Biochemist: An arginine sits on a strand of our target, the small ubiquitin-related modifier of Erythranthe guttata, just past a pair of phenylalanines. The binder is a nanobody, numbered sequentially.

The target is: MSTSGEEENQKPIAQPGYVNIKVNSQDGKQVFFRINRNTPLKKLMCAYRAKESLDNSIVFLFNGGRIRETHTPDKLEMKDGDEIDAMSNQIGGATSTDHA

The starting nanobody is: EVQLVESGGGLVRAGGSLRLSCAASLRGLDSDLYDVGWFRQDPGKEREFVAAIGLGSGYTSYPDSVKGRFTISKDNARNAVYLQMNNLKPEDTAVYYCAVWAVVQPPSGEERYWGQGTQVTVSS

Backbone model:
Amino acid sequence: MSTSGEEENQKPIAQPGYVNIKVNSQDGKQVFFRINRNTPLKKLMCAYRAKESLDNSIVFLFNGGRIRETHTPDKLEMKDGDEIDAMSNQIGGATSTDHA
Amino acid sequence: EVQLVESGGGLVRAGGSLRLSCAASLRGLDSDLYDVGWFRQDPGKEREFVAAIGLGSGYTSYPDSVKGRFTISKDNARNAVYLQMNNLKPEDTAVYYCAVWAVVQPPSGEERYWGQGTQVTVSS
């Protein structure tokens, strides 16, 4: 449903120093973030875990590489619309799924 | 539960200064998950980003057009965000809006909560 006010609020406005990031879960859901490029990604990781009721077993990947909590969008050279994959950490001899 | 009230606008000569205030109430919300900023708008044009500060992080951001002249700051004890505008130019004339947005955004697109706006007029 579009209204005049909501249409204006949904229109992109350039914000230098900010980046819009998508976090993909293994089940296909996405969570959207807008953060300052200098913000440690720990904030995104913590907010994602809280929103999804997850613990620290989740690892975050950008371009196939594991993200550290101290990395920033600026250090990783992220651009608007870039995606992070949130995945269960798998350890040898065990799987992330339980086939009962 | 989001309430934004701007003040401090007015008429000033070119080269002068103004300080805008935004009383930002985020009742029942974790302020660490919100950023606050200032935008401005000329009649008939789109809103333009002016400054932002993370309520949790304290990191600031500015476009080149105001960098070095404008400074955003926060006072968490007063639930207030300030925009100090120095060396004002006629092109800074606009309605200035305080805005707040969550770090976690809705899938439907960008969402910001806006104040009522305060007029800034810079005369030559």

Structural biologist: Every structure and outcome here is predicted, and none is measured. Initially, the binder's CDR3 runs along that strand, at target Phe32 to Arg34, while CDR1 and CDR2 meet target Tyr18 and framework residues meet the loop around target Ile13.

Biochemist: Is Gly109Glu in CDR3 predicted to improve on the start?

Structural biologist: No, it is a step backward. Neither residue holds a steady contact, so the cause is unclear, though binder Glu46 loses its salt bridge to target Lys11. The start remains the working design.

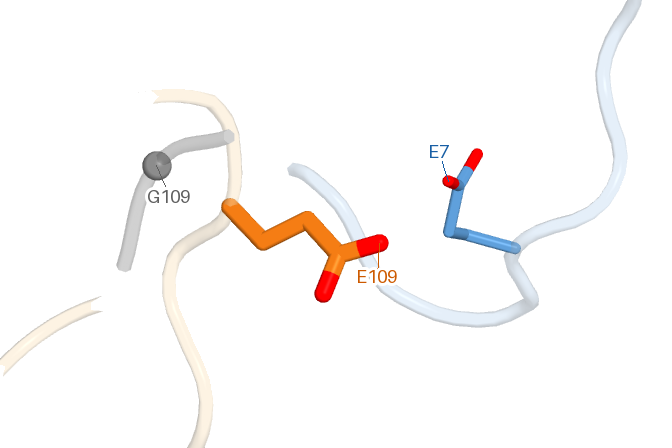
Gly109Glu near target Glu7, with the old side chain gray, the new one orange and target residues blue. Here and below, any dashes link polar atoms that lie close in one sampled model; a bond that most other predictions lack is treated as absent in the text.

Biochemist: I want only gains in binding. Do Gly54Ser, Pro107Ile and Glu110Tyr together qualify?

Structural biologist: They do; predicted binding rises, and this becomes the working design. The binder resettles, and CDR2's Ser54 gains a hydrogen bond to target Asn36. Where Pro107 met only target Phe32, Ile107 reaches Asn20 and Phe32 through Arg34, with a backbone hydrogen bond to Phe32. Tyr110 lies against target Arg34, giving up glutamate's salt bridge. This comparison cannot divide the credit.

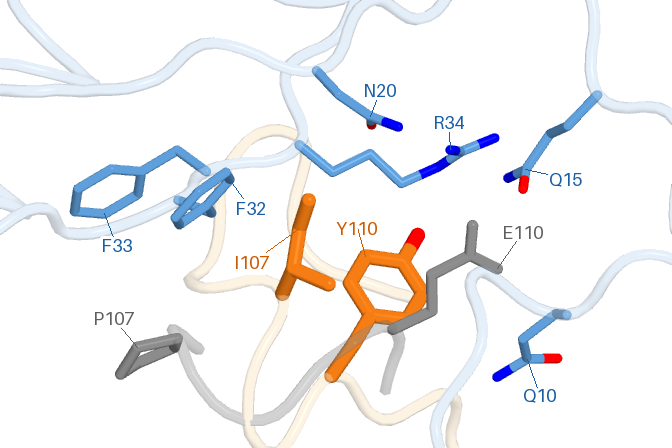
Glu110Tyr and Pro107Ile with target Asn20, Phe32, Phe33 and Arg34.

Biochemist: How do Asp30Ile, Ser61Gly and Tyr110Arg affect affinity?

Structural biologist: They are predicted to lower it sharply. Position 30 in CDR1 stays out of contact, and 61 in CDR2 only grazes the target either way. Arg110 loses tyrosine's contact with target Arg34, and binder Asp35 and Ser54 let go of target Asn36 as the binder moves. No single change can be blamed.

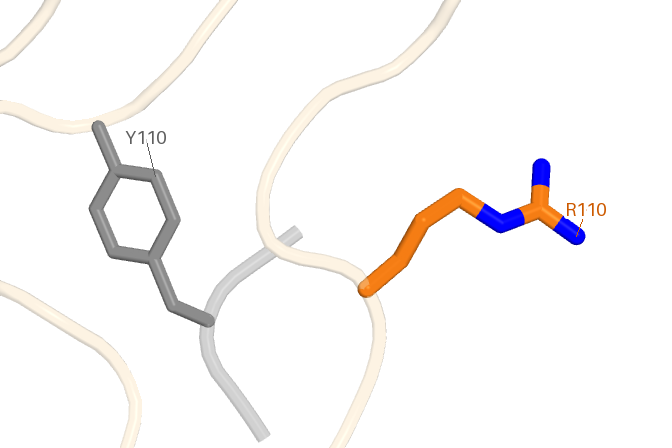
Tyr110Arg, with no target residue close enough to draw.

Biochemist: Are Val104Met, Ser108Thr and Tyr110Val in CDR3 bad news?

Structural biologist: Yes, predicted binding suffers badly. Val104 nestles among target Phe33, Ile35, Lys43 and Leu44; the longer methionine keeps Phe33 but turns to Val31, Ala47 and Lys51. Thr108 loses serine's faint touch on target Lys51, and Val110 leaves Arg34. Binder Ile107 also loses its backbone bond, suggesting that together they dislodge the loop.

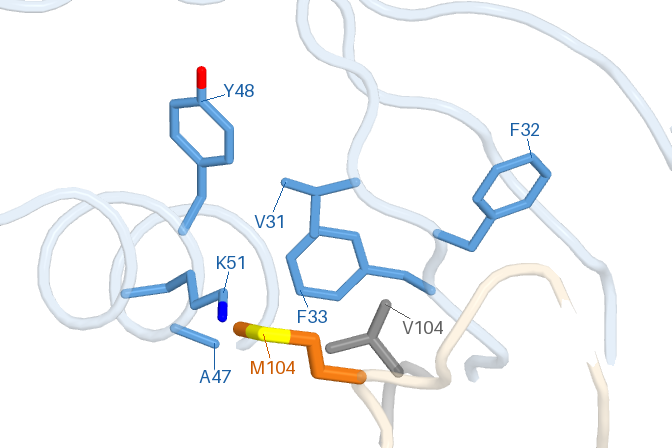
Val104Met with target Val31, Phe33, Ala47 and Lys51.

Biochemist: Against the working design, do Gln105Asp, Ile107Asp and Arg112Met bind better?

Structural biologist: No, modelled binding declines steeply. Gone are the backbone bonds from Gln105 to target Arg34 and from Ile107 to target Phe32, plus Arg112's hydrogen bond to target Gln15. None of the replacements finds a steady partner. Aspartate is costly to bury and poor at forming strands, which may contribute.

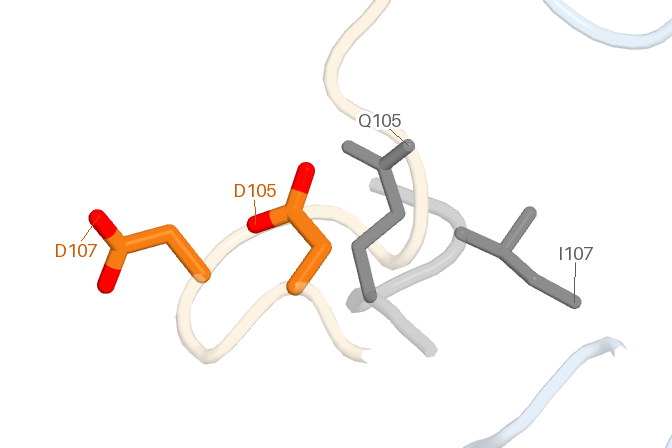
Ile107Asp and Gln105Asp, with no target residue near enough to show.

Biochemist: Is Arg112Lys alone an improvement?

Structural biologist: No, it is a predicted setback. Arginine hydrogen-bonds to target Gln15, despite sitting near the like-charged Arg34. Lysine merely brushes Gln15, so it seems to keep the charge without the useful bond.

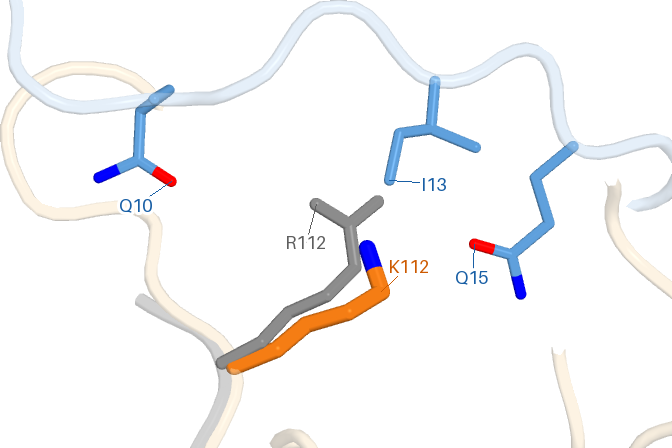
Arg112Lys with target Gln10, Ile13 and Gln15.

Biochemist: Does Pro106Phe in CDR3 make the cut?

Structural biologist: It doesn't; computed binding goes down. Proline rests against target Phe33 and Lys51, and phenylalanine adds Val31 and Ala47. The wider contact doesn't explain the loss; perhaps proline's rigidity helps shape the loop.

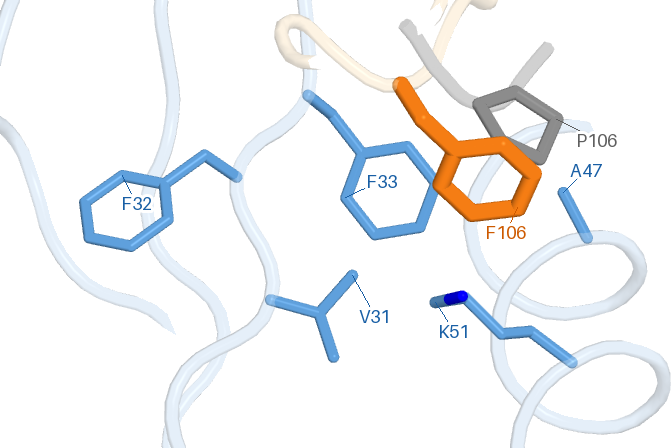
Pro106Phe with target Val31, Phe33, Ala47 and Lys51.

Biochemist: What do Tyr59Ser, Ser108Gln and Tyr110Asp do to affinity?

Structural biologist: They lower it greatly in the model. CDR2's Tyr59 and CDR3's Ser108 lose light touches on target Asn38 and Lys51, respectively. Asp110 loses the ring's contact with target Arg34 and forms no salt bridge in return. That looks the largest loss, though it isn't isolated.

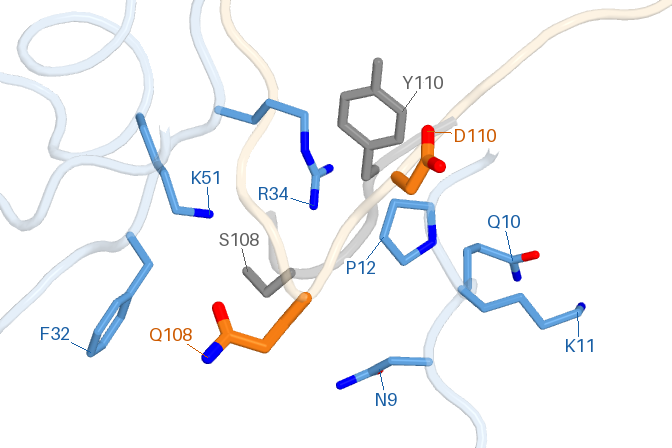
Tyr110Asp and Ser108Gln with target Pro12, Phe32, Arg34 and Lys51.

Biochemist: Does Trp101Phe in CDR3 spell trouble?

Structural biologist: No, predicted binding rises, and the working design takes it on. Phenylalanine gives up tryptophan's hydrogen bond to target Tyr18 but still leans on that ring. Binder Asp35 and Ala52 now press against Tyr18 too, and binder Ser57 bonds to target Asn38. The smaller ring may let its neighbours settle closer.

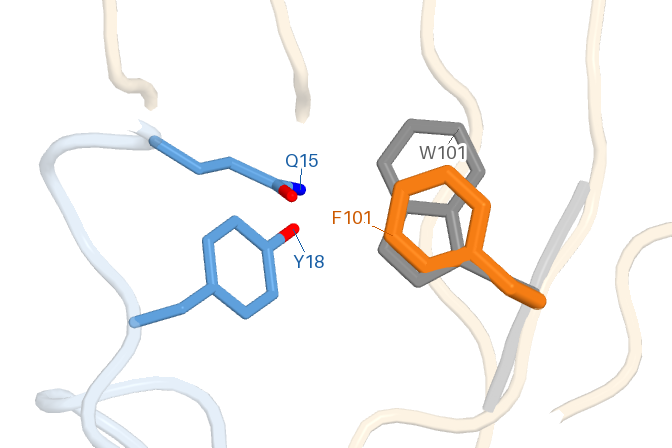
Trp101Phe with target Gln15 and Tyr18.

Biochemist: Compared with that, has Gln105Tyr improved binding?

Structural biologist: No, it is predicted to be far weaker. Tyrosine keeps the backbone bond to target Arg34 and adds packing and another hydrogen bond there. But the binder shifts, and CDR1 and CDR2 lose contacts with target Tyr18, Asn36 and Asn38. The local gain apparently costs the wider fit.

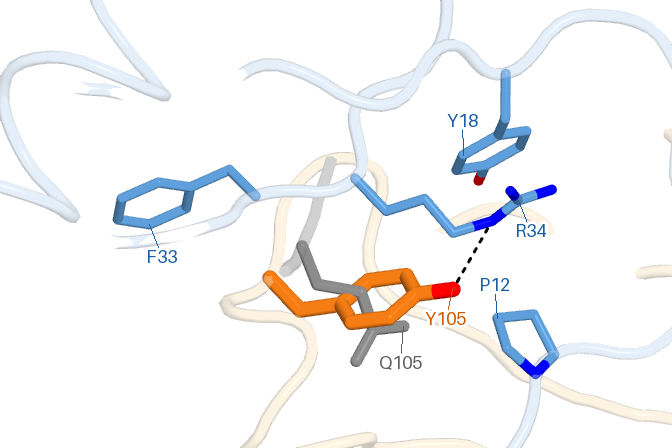
Gln105Tyr with target Pro12, Tyr18, Phe33 and Arg34.

Biochemist: Is Asp35Trp in CDR1 a step forward?

Structural biologist: No, a large predicted step backward. Aspartate hydrogen-bonds to target Tyr18 and Asn36. With tryptophan, the complex cannot be placed with confidence, so I can only infer that this small polar site has no room for it.

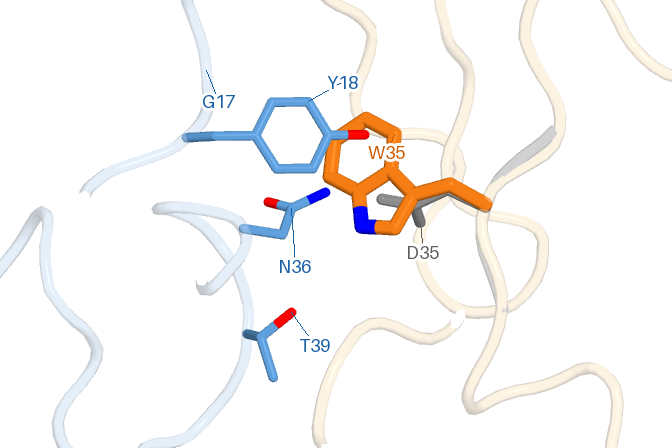
Asp35Trp, laid onto the earlier pose, with target Gly17, Tyr18, Asn36 and Thr39.

Biochemist: Does Arg112Tyr earn a place?

Structural biologist: It does; modelled binding goes up, and it joins the working design. Tyrosine retains a hydrogen bond to target Gln15, adds one to the Ile13 backbone, and lies against Pro12 and Ile13. Binder Ile107 and Tyr110 also reach target Pro12. Better packing and removal of the positive charge near target Arg34 probably both help.

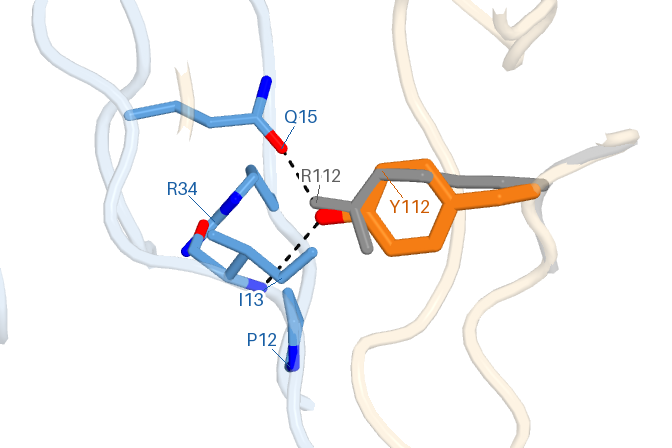
Arg112Tyr with target Pro12, Ile13, Gln15 and Arg34.

Biochemist: How do Ser61Asp, Val103Ile and Ile107Thr change affinity?

Structural biologist: The prediction is a large drop. Position 61 still only skims the target. Val103 in CDR3 pairs with the backbone of target Asn36, whereas Ile103 pairs with Arg34, and Thr107 loses all of isoleucine's contacts. The loop appears to slip along the strand, though which change drives that is unresolved.

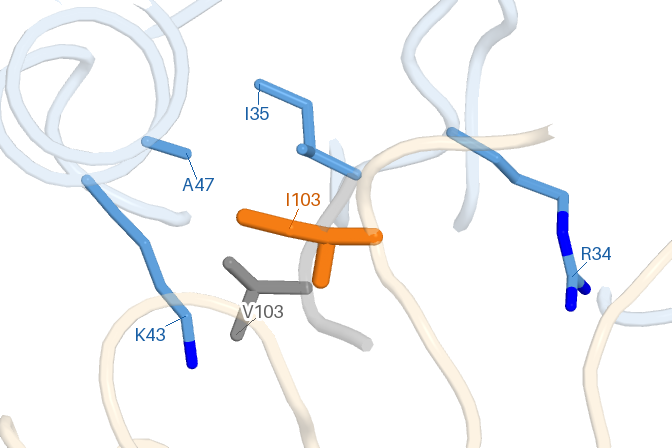
Val103Ile with target Arg34, Ile35, Lys43 and Ala47.

Biochemist: Are Tyr59Leu, Ser61Asn and Tyr110Phe harmful?

Structural biologist: No, they are predicted to be neutral, so the working design stays. Leu59 keeps target Asn38 but loses Asn36, while Asn61 gains target Pro16. Phe110 covers target Pro12 and Arg34 as tyrosine does, suggesting the ring matters more than the hydroxyl.

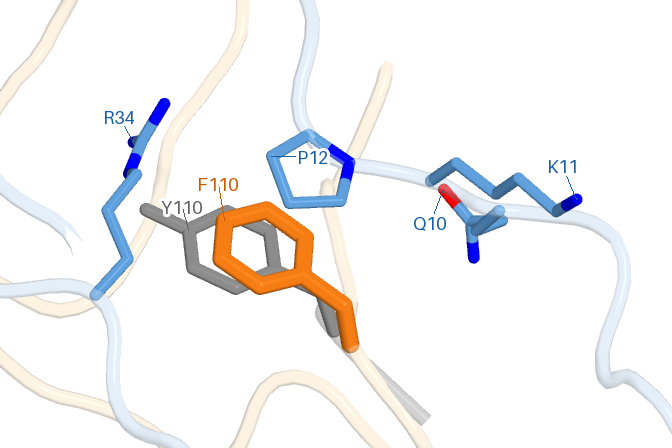
Tyr110Phe with target Gln10, Lys11, Pro12 and Arg34.

Biochemist: Does Tyr110Arg by itself bind better than the working design?

Structural biologist: No, computed binding falls far below it. The ring against target Pro12 and Arg34 gives way to a positive charge beside Arg34, and binder Ile107 loses both those residues too. Repulsion and lost packing are the likely causes.

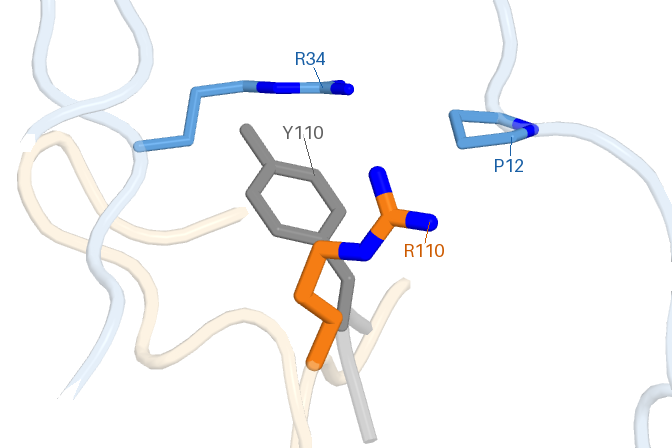
Tyr110Arg with target Pro12 and Arg34.

Biochemist: Is Ile107Pro, restoring the original residue, an improvement?

Structural biologist: No, it is a major predicted setback. Of isoleucine's broad patch, proline touches only target Phe32, and the backbone bond disappears; proline has no amide hydrogen to donate. The binder moves and loses side-chain bonds to target Asn36. This isolates Ile107 as important to the working design.

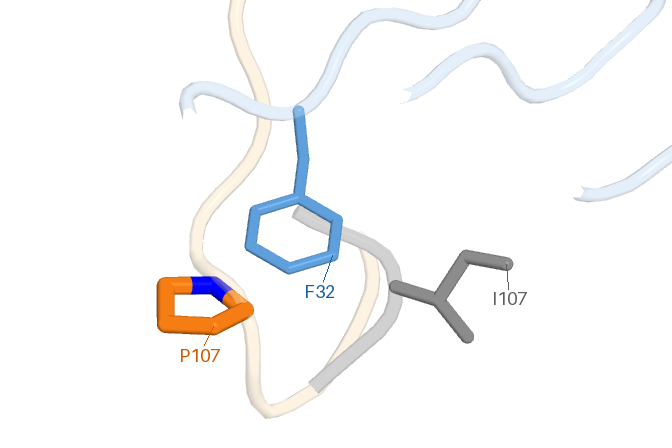
Ile107Pro with target Phe32.

Biochemist: Does Phe101Asp qualify as a gain?

Structural biologist: It doesn't; expected binding drops heavily. Aspartate forms a salt bridge with target Arg34 but abandons the ring's contacts with Gln15 and Tyr18. Binder Asp35 and Ala52 lose their packing against Tyr18 as well. The charge pair seems a poor substitute for that cluster.

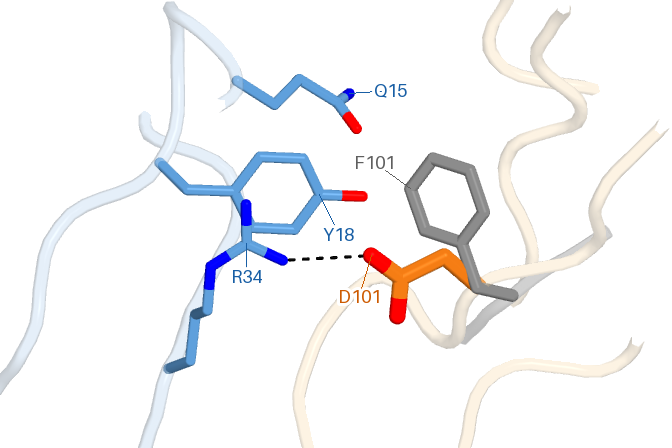
Phe101Asp with target Gln15, Tyr18 and Arg34.

Biochemist: What does Leu33Phe in CDR1 do to affinity?

Structural biologist: It probably leaves it unchanged, by the prediction. Both side chains rest against target Lys43, and the ring finds nothing more. Leucine stays.

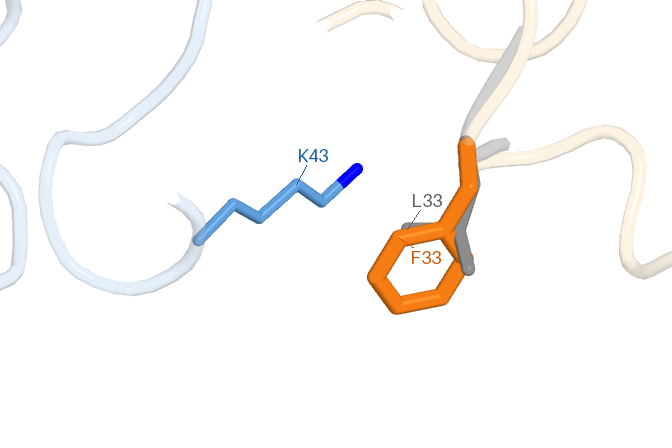
Leu33Phe with target Lys43.

Biochemist: Is Phe101Tyr bad news?

Structural biologist: No, modelled binding is about level, and phenylalanine stays. Tyrosine keeps the packing with target Gln15 and Tyr18 and adds a hydrogen bond to Gln15. Losses elsewhere, including binder Ala52 against target Tyr18, may offset that.

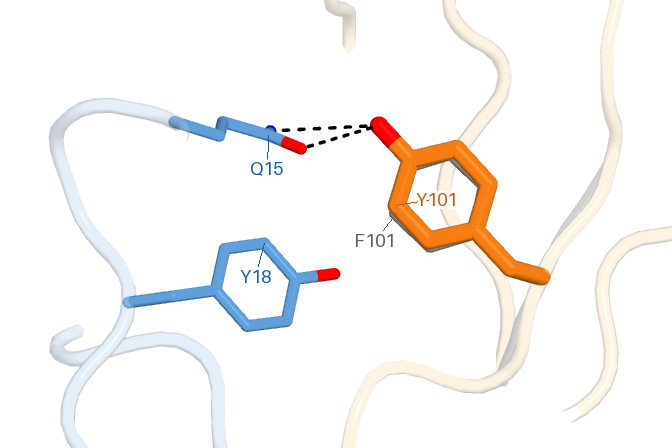
Phe101Tyr with target Gln15 and Tyr18.

Biochemist: Which design comes out best overall?

Structural biologist: The one carrying Gly54Ser, Trp101Phe, Pro107Ile, Glu110Tyr and Arg112Tyr. It is predicted to bind far better than the start, with a confidently modelled interface.

Its sequence is: EVQLVESGGGLVRAGGSLRLSCAASLRGLDSDLYDVGWFRQDPGKEREFVAAISLGSGYTSYPDSVKGRFTISKDNARNAVYLQMNNLKPEDTAVYYCAVFAVVQPISGYEYYWGQGTQVTVSS

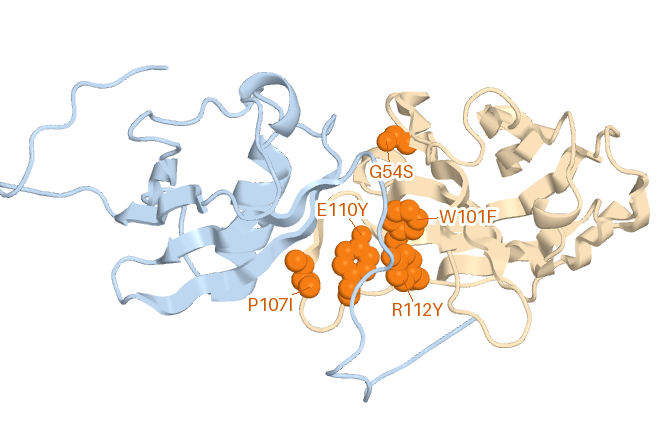
The whole final complex, target pale blue and binder pale orange, with side chains that differ from the start as orange spheres.

Biochemist: So what does this target want from a binder?

Structural biologist: The predictions favor a CDR3 whose Val103, Gln105 and Ile107 pair backbone to backbone with target Asn36, Arg34 and Phe32. Isoleucine at 107 supplies broad hydrophobic contact, while compact Val104 and Pro106 sit against target Phe33. They favor a phenylalanine or tyrosine ring at binder 101 against target Tyr18, another at 110 over target Pro12 and Arg34, and tyrosine at 112 along the Pro12 to Gln15 loop. Small polar residues, binder Asp35 and Ser54, supply hydrogen bonds around target Asn36, and binder 33 accepts leucine or phenylalanine.

They disfavor positive charge at binder 110 or 112, proline at 107, bulky rings at 35, 105 or 106, and trading the ring at 101 for a salt bridge. An added contact seems to pay only when the strand pairing and the cluster around target Tyr18 stay in place.